# Fitting a nanobody to a helix and a strand edge of ErpA

A site that mixes hydrophobic side chains with charged ones and exposed backbone poses an awkward problem: a binder has to cover the greasy surface without stripping water from polar groups it cannot satisfy. This site on the bacterial iron-sulfur cluster insertion protein ErpA set leucines, an isoleucine and a phenylalanine among glutamates and arginines, spread over a helix, strands and loops.

The target sequence: MTLKVTDKAAELLREIKEELAEAPDQTLRLVQREGSFELAFDEAREGDQVYHSEGIPVLLVSPSVADLLANATIDVEETDQGPRLTLSTSE

The starting nanobody: QLQLQESGPGLVKPSETLSLTCTVSGGSGLSRGYYYGWIRQPPGKGLEWIGHIYFNGVVRYNPSLENRVTISVDTSKNQFSLKLSSVTAADTAVYYCARGKRKGRYYDHRGQGTLVTVSS

Predicted starting complex, target first:
Amino acid sequence: MTLKVTDKAAELLREIKEELAEAPDQTLRLVQREGSFELAFDEAREGDQVYHSEGIPVLLVSPSVADLLANATIDVEETDQGPRLTLSTSE
Amino acid sequence: QLQLQESGPGLVKPSETLSLTCTVSGGSGLSRGYYYGWIRQPPGKGLEWIGHIYFNGVVRYNPSLENRVTISVDTSKNQFSLKLSSVTAADTAVYYCARGKRKGRYYDHRGQGTLVTVSS
């Protein structure tokens, strides 16, 4: 099993990258912080699992985080504040 | 009228985690068009940028601090926070929370600051 990123989530990640990245090689990385996860801009590194939208890299996942999230899905939830990325696990 | 107010302990022991909260009141509170950040000023030194968080949770950190810094946002409480782990005396400073426009390069509002001393 590998971390799944839905097409809607990949598209939202691409939109965030296009709006907020300060350089072309900045891509969002899923980073583990104190029992949760956050998105931070980083450069790709050897060994990353790289997700794409429309051929553009949109999410970087290190090998260790990929192992932790092998049964998880990143998706989008529509809210009254706009679309929001979610992370869920299946048992 | 928008206001930012820092809160948290003023004294932290070495090796522990410094934890501060910024409460945003007035105006629209936390808003999608802005980013929310932390800066600090050690005694007798210039301002140092710590990092900031966008409304959607995306973060940027000062590379010299990034292994020790976590910034988070709680939109339901109109608050964002700073955690700085493994502190030493070098982390003694006045800490300010701040807001900037998402596409701007400068903070447009800043709290009055809170002194945090790292000492036994």
């Amino acid at each position: 099993m590998t971390l799944k990123v839905t097409d809607k989530a990949a598209e939202l990640l691409r939109e965030i990258k296009e709006e907020l990245a300060e350089a072309p090689d900045q891509t969002l990385r899923l980073v583990q912080r104190e029992g949760s996860f956050e998105l931070a801009f980083d450069e790709a590194r050897e060994g990353d699992q790289v997700y794409h939208s429309e051929g553009i890299p949109v999410l970087l996942v290190s090998p260790s985080v990929a192992d932790l999230l092998a049964n998880a899905t990143i998706d989008v939830e529509e809210t009254d504040q706009g679309p929001r990325l979610t992370l869920s696990t299946s048992e | 009228q928008l206001q930012l107010q820092e809160s948290g302990p003023g004294l932290v022991k070495p090796s522990e985690t410094l934890s501060l909260t910024c409460t945003v009141s007035g105006g629209s509170g936390l808003s999608r068009g802005y980013y929310y950040g932390w800066i600090r000023q050690p005694p007798g030194k210039g301002l140092e940028w710590i990092g900031h968080i966008y409304f959607n949770g995306v973060v940027r950190y000062n590379p010299s601090l990034e292994n020790r810094v976590t910034i988070s946002v709680d939109t339901s409480k109109n608050q964002f926070s700073l955690k700085l782990s493994s502190v030493t005396a070098a982390d003694t400073a006045v800490y300010y929370c701040a807001r900037g426009k998402r596409k701007g390069r400068y903070y447009d509002h800043r709290g009055q600051g809170t002194l945090v001393t790292v000492s036994s």

Nothing was measured at the bench; every structure and every outcome was a computed prediction. Each step mutated the parent, meaning the best design up to that point. Numbering runs sequentially along each chain and follows no antibody scheme.

In the starting model, the nanobody's CDR2 lay along the target strand around Leu39, CDR1 met the loop at ErpA's Gln81, and CDR3 reached the target helix at Glu19 and Leu20.

## The strand edge and the flanking loops

The first step put asparagine in place of the nanobody's Phe55, arginine in place of Val59 and aspartate in place of Tyr61, for a predicted loss. In the parent, Val59 paired its backbone with ErpA's Leu39, and Tyr61 hydrogen-bonded to the target's Glu38. The variant could not be placed reliably, so repulsion between the aspartate and that glutamate remained a guess.

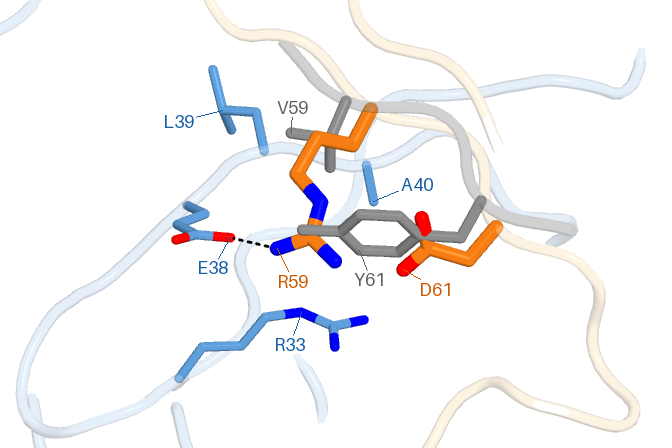
Arginine in place of Val59 and aspartate in place of Tyr61 near ErpA's Arg33, Glu38 and Leu39, with old side chains gray, new ones orange and target residues blue. Throughout, dashed lines are the polar contacts of just the one model drawn; a bond that most other predictions lack is treated as absent in the text.

Leucine in place of Arg32, arginine in place of Asn56 and phenylalanine in place of Arg102 were together expected to reduce affinity. Arg32 had hydrogen-bonded to the backbone of ErpA's Gln81, and Arg102 had formed a salt bridge with the target's Glu19. Hydrocarbon side chains could do neither job, but no dependable pose emerged to show what mattered.

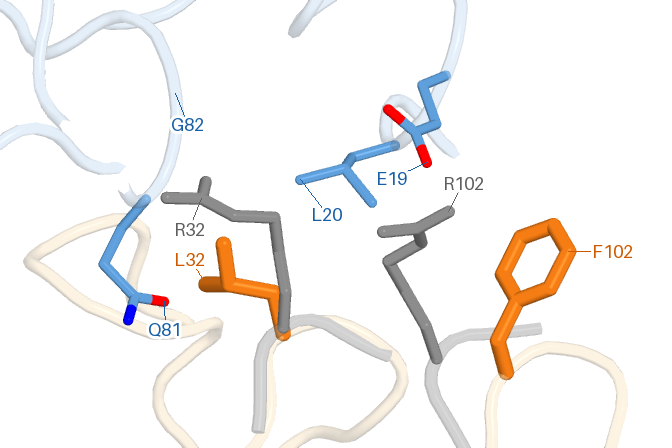
Leucine in place of Arg32 and phenylalanine in place of Arg102, overlaid on the parent's pose near ErpA's Gln81, Glu19 and Leu20.

Serine in place of Arg32, alone, gave a predicted gain. Ser32 kept a hydrogen bond to the backbone of ErpA's Gln81 and added a main-chain pairing with it. The backbone of the nanobody's Leu30 also engaged that glutamine, while Lys103 settled against the target's Glu19, although Arg60 lost its bond to ErpA's Gln26. The smaller side chain probably let the loops approach more closely. This design became the parent.

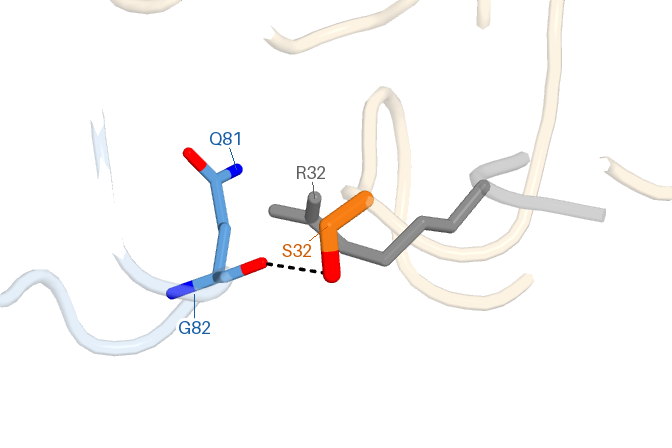
Serine in place of Arg32 beside ErpA's Gln81 and Gly82.

## CDR2 and the hydrophobic patch

With valine in place of Asn56, the nanobody was predicted to bind far better. The asparagine had rested on ErpA's Ile16. Valine reached the target's Leu12, Ile16 and Leu85, and its backbone paired with that of Leu85. Nearby, the nanobody's Phe55 and Thr75 picked up contacts with ErpA's Arg84. An amide is costly to bury among aliphatic groups, so a nonpolar residue of similar size plausibly let the loop seat more deeply. Val56 was carried forward.

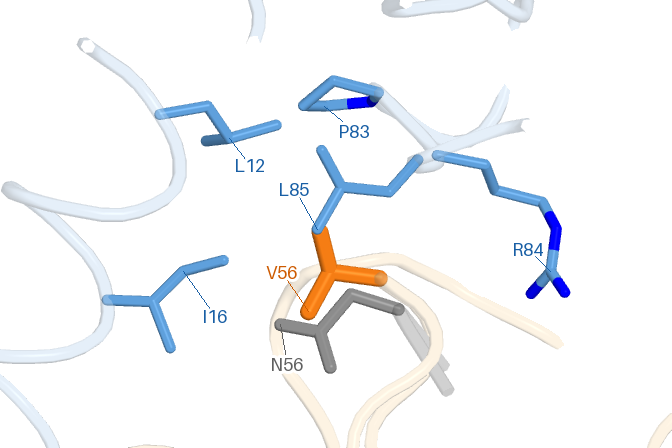
Valine in place of Asn56 among ErpA's Leu12, Ile16 and Leu85.

The next step combined glycine in place of Val56, isoleucine in place of Val58 and arginine in place of Lys101, and the predicted loss was large. Glycine removed the side chain that had just reached the patch, while isoleucine added bulk where Val58 already met ErpA's Ile16, Leu28 and Phe41. Lys101 had made no stable contact. That made the CDR2 mutations the likelier causes, though the variant's position on the target was uncertain.

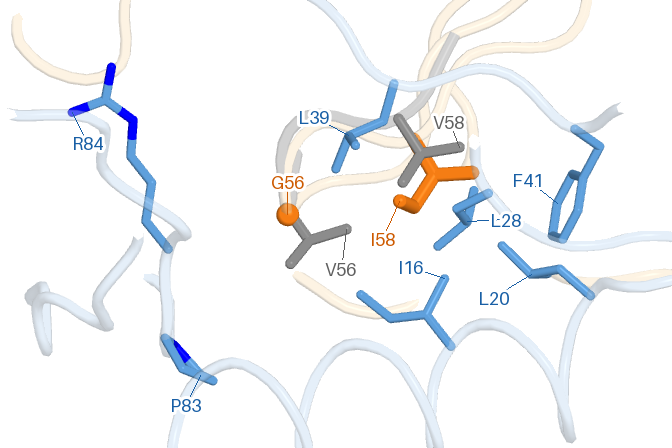
Isoleucine in place of Val58 and glycine in place of Val56 near ErpA's Ile16, Leu28 and Phe41.

Aspartates in place of both Val58 and Arg60 were expected to reduce affinity sharply. No trustworthy complex was obtained, but the parent suggested why. One carboxylate would face the hydrophobic residues around Val58, and the other would confront ErpA's Glu22, previously the salt-bridge partner of Arg60.

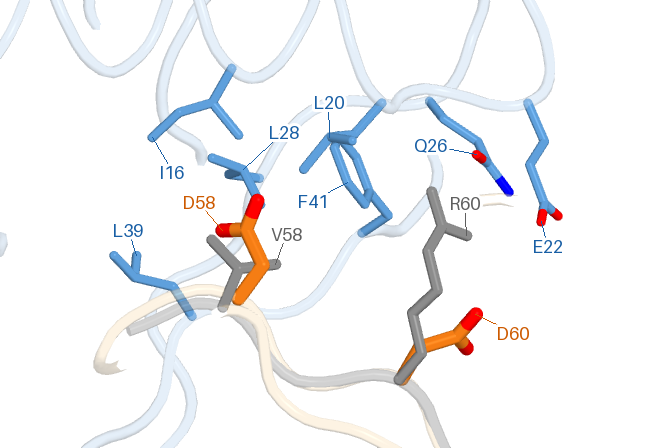
Aspartates in place of Val58 and Arg60, overlaid on the parent's pose near ErpA's Glu22, Leu28 and Phe41.

Phenylalanine in place of Arg60 brought a predicted loss. The ring lay against ErpA's Leu20 and Phe41, but gave up the arginine's salt bridge to Glu22 and its hydrogen bond to the Leu20 backbone. The nanobody's Val56 also slipped off the target's Leu12. At this margin of the patch, nonpolar contact apparently could not repay the polar interactions lost.

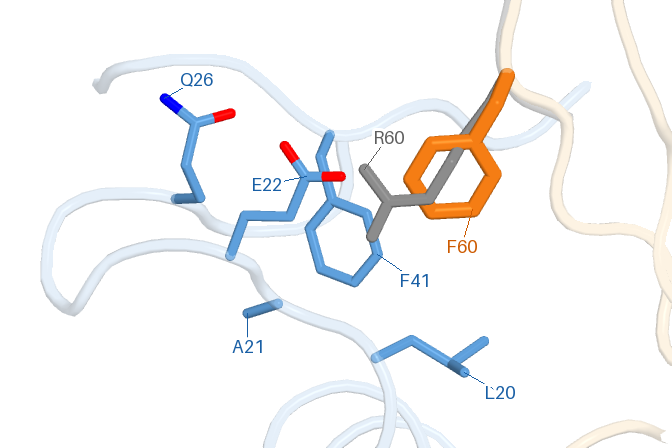
Phenylalanine in place of Arg60 beside ErpA's Leu20, Glu22 and Phe41.

A variant with tyrosine in place of Phe55 and glycine in place of Val56 was predicted to bind far worse. Tyr55 found a hydrogen bond to ErpA's Thr79, but Gly56 lost the valine's hydrophobic contacts and its pairing with the target's Leu85. Contacts from CDR1 and Thr75 loosened too, and a new backbone bond from the nanobody's Gly57 to ErpA's Leu39 did not compensate. Glycine at 56 had again accompanied a large loss, though never alone.

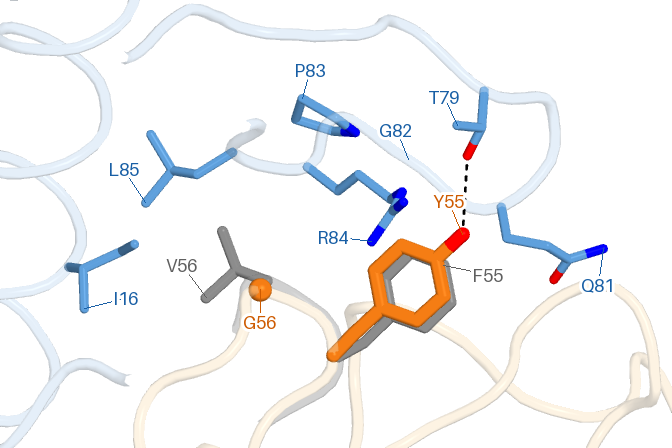
Tyrosine in place of Phe55 and glycine in place of Val56 near ErpA's Ile16, Thr79 and Leu85.

## The aromatic residues of CDR2

Putting glycine in place of both Tyr54 and Tyr61 produced a large predicted loss. Tyr54 had covered ErpA's Leu20, and Tyr61 had lain against the target's Arg33 and Glu38. Removing the rings took away that surface and probably made the backbone more flexible, but the variant had no well-defined binding mode to inspect.

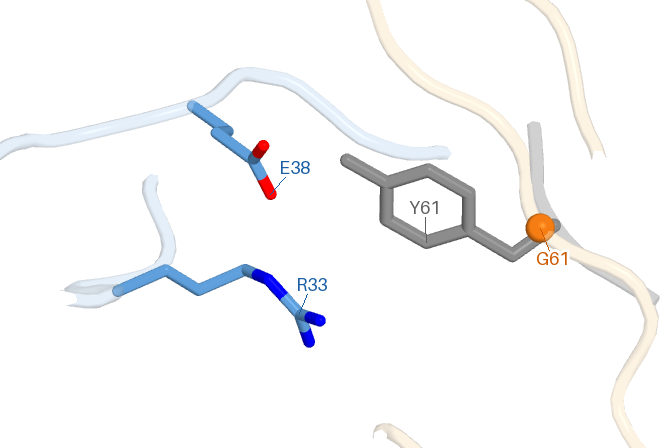
Glycine in place of Tyr61, overlaid on the parent's pose beside ErpA's Arg33 and Glu38.

Tyrosine in place of Phe55 with lysine in place of Arg60 left predicted affinity about unchanged, and the parent was retained. Tyr55 preserved the phenylalanine's contacts and bonded to ErpA's Thr79. Lys60 kept the salt bridge to the target's Glu22 while shedding the arginine's other contacts. Unless opposing effects cancelled, this suggested that positive charge was the main need at 60, and that glycine had driven the earlier loss alongside Tyr55.

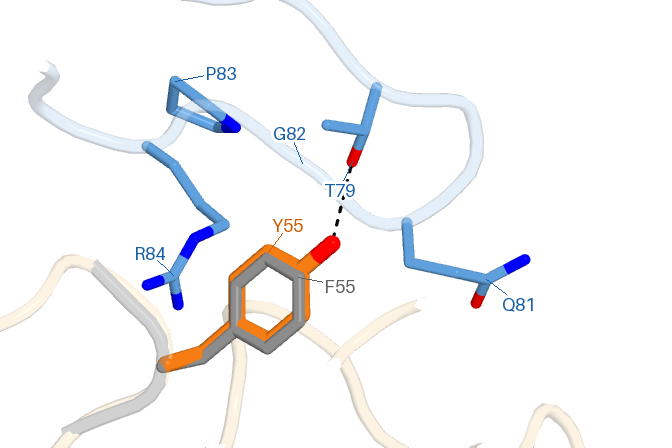
Tyrosine in place of Phe55 beside ErpA's Thr79, Gln81 and Arg84.

Asparagine in place of Ser31, phenylalanine in place of Val56 and serine in place of Gly104 were jointly expected to enhance affinity. Asn31 leaned on ErpA's Gln81, which the serine had only grazed. Phe56 kept the backbone pairing with the target's Leu85 and the contact with Ile16, exchanging side-chain contacts with Leu12 and Leu85 for Leu20. Ser104 made no lasting contact. The credit could not be divided, and all three mutations passed into the new parent.

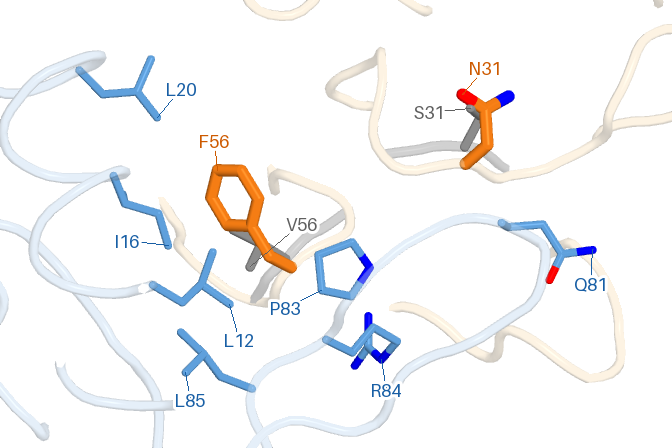
Phenylalanine in place of Val56 and asparagine in place of Ser31 near ErpA's Ile16, Leu20, Gln81 and Leu85.

Then came serine in place of Asn31, tyrosine in place of Phe55 and leucine in place of Phe56, with a large predicted loss. Ser31 and Tyr55 only skimmed the target around Gln81. Leu56 still touched ErpA's Ile16, but lost Leu20 and the pairing with Leu85, while the nanobody gained contacts toward the target's Leu39. CDR2 seemed to have shifted, so a hydrophobic residue at 56 did not by itself guarantee the fit.

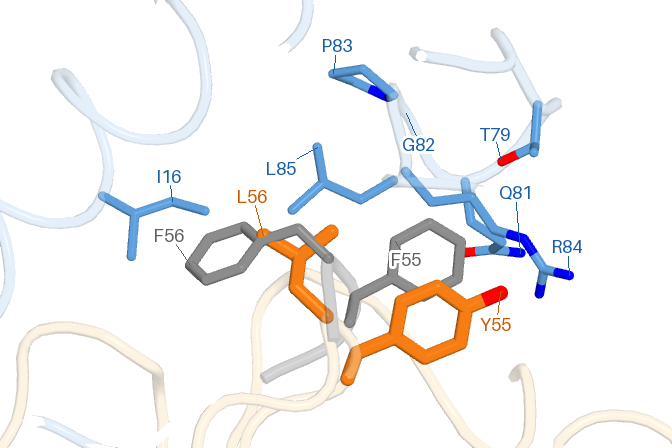
Tyrosine in place of Phe55 and leucine in place of Phe56 near ErpA's Ile16, Gln81, Arg84 and Leu85.

## Between ErpA's Glu38 strand and its helix

Arginine in place of Val59, now by itself, was predicted to bind far worse. It kept the backbone pairing with ErpA's Leu39 and even formed a salt bridge with Glu38, while the nanobody's Tyr61 ceased to rest on that glutamate. The contacts did not explain so large a loss, a reminder that a modelled salt bridge need not be a net benefit.

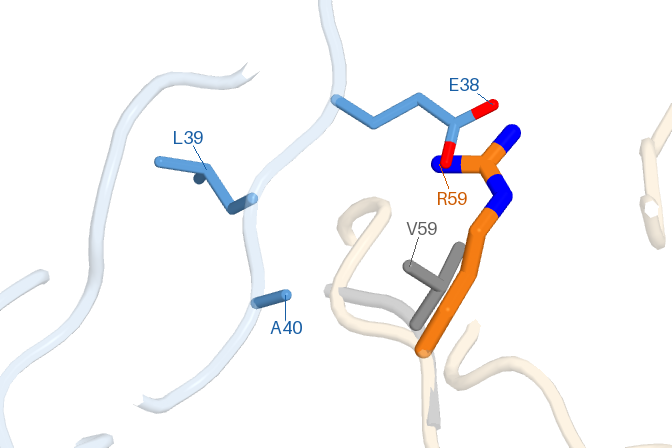
Arginine in place of Val59 along ErpA's Glu38, Leu39 and Ala40.

Aspartate in place of Ser28, serine in place of Leu30 and tryptophan in place of Tyr54 were expected to reduce affinity greatly. Both CDR1 residues had only brushed ErpA's Gln81, and Trp54 still met the target's Leu20. The nanobody's Thr75 did lose contact with ErpA's Arg84, but these modest changes left the cause unclear.

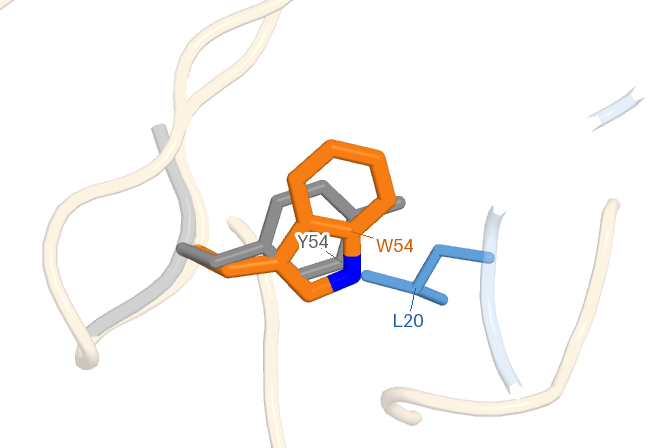
Tryptophan in place of Tyr54 against ErpA's Leu20.

Glutamate in place of Tyr61 led to a predicted loss. It formed a salt bridge with ErpA's Arg33, but also set a negative charge beside Glu38, the target residue to which the tyrosine had hydrogen-bonded. Repulsion and the missing tyrosine contacts probably outweighed the new ion pair.

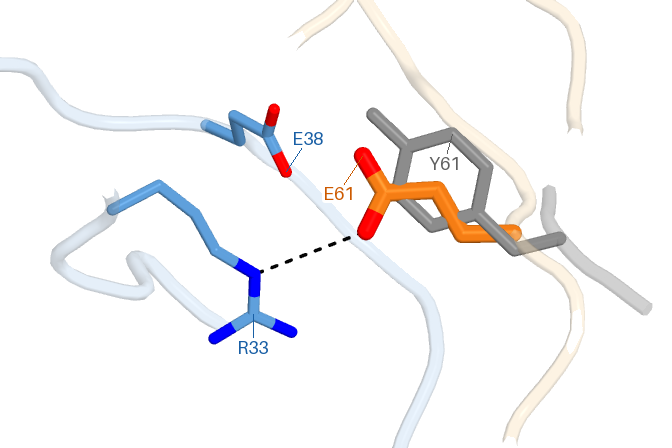
Glutamate in place of Tyr61 near ErpA's Arg33 and Glu38.

With tyrosine in place of Phe55 and isoleucine in place of Gly57, the design was predicted to bind better. Ile57 lay against ErpA's Glu38 and Leu39 and paired with the Leu39 backbone. Residue 55 left the target's Gln81 loop for the helix, covering Ile16 and Leu20 and hydrogen-bonding to Glu19. The nanobody's Phe56 went the opposite way, giving up the helix and the Leu85 pairing to rest on Gln81. Tyr55 had not done this in earlier variants, so Ile57 may have encouraged the rearrangement, but it was never tested alone. Both mutations were kept.

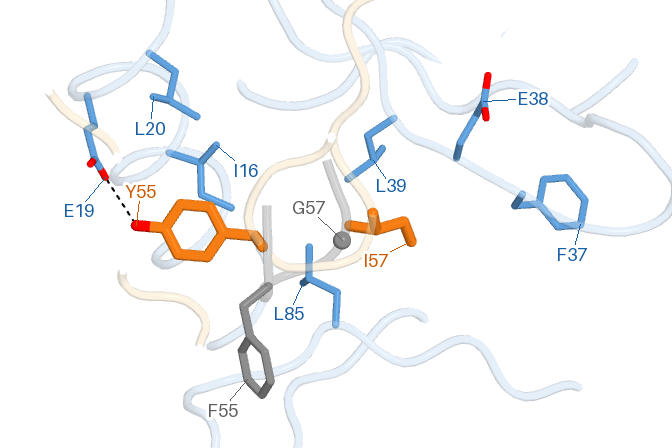
Tyrosine in place of Phe55 and isoleucine in place of Gly57 near ErpA's Ile16, Glu19, Leu20, Glu38 and Leu39.

## The CDR1 and CDR3 flanks

Tryptophan in place of Ser32 with threonine in place of Arg102 gave a predicted loss. Trp32 kept the main-chain pairing with ErpA's Gln81 and added contacts with the target's Leu12, Gly82 and Pro83. Thr102 scarcely reached the helix, and the salt bridge to ErpA's Glu19 was gone. That missing bridge was a plausible cause, although a cost from the bulky indole could not be excluded.

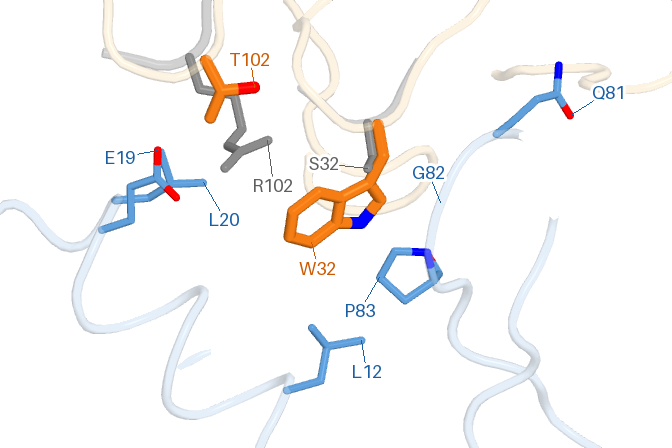
Tryptophan in place of Ser32 and threonine in place of Arg102 near ErpA's Leu12, Glu19, Gln81 and Pro83.

## The whole interface

The best design was the parent that emerged from the Tyr55 and Ile57 step. It differed from the start by Asn31, Ser32, Tyr55, Phe56, Ile57 and Ser104, and was predicted to bind far better, with a confidently modelled interface.

Its sequence: QLQLQESGPGLVKPSETLSLTCTVSGGSGLNSGYYYGWIRQPPGKGLEWIGHIYYFIVVRYNPSLENRVTISVDTSKNQFSLKLSSVTAADTAVYYCARGKRKSRYYDHRGQGTLVTVSS

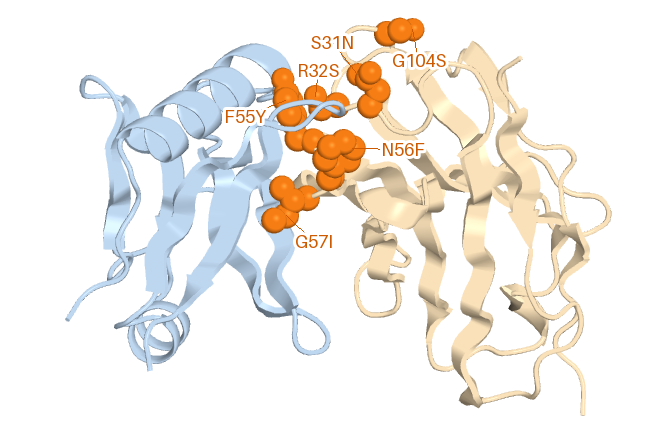
The final complex, with ErpA pale blue, the nanobody pale orange and side chains that differ from the start as orange spheres.

The predictions favored an interface carried by CDR2, with backbone hydrogen bonds surrounded by nonpolar side chains. The nanobody's Ile57 and Val59 paired with ErpA's Leu39, Val58 met the target's Leu28 and Leu39, and Tyr54 and Tyr55 covered the helix. At binder position 56, valine was strongly preferred to asparagine, and phenylalanine featured in a further gain, though its partners changed with its neighbors.

Around that core, the models favored polar groups matched to their surroundings: a small serine at 32 against the backbone of ErpA's Gln81, a positive residue at 60 near the target's Glu22, tyrosine at 61 for its Glu38 and, less certainly, arginine at 102 for its Glu19.

Single mutations argued against arginine at binder position 59, phenylalanine at 60 and glutamate at 61. Combined mutations, where blame was harder to assign, argued against glycine at 56, aspartates at 58 and 60, and stripping the rings from 54 and 61.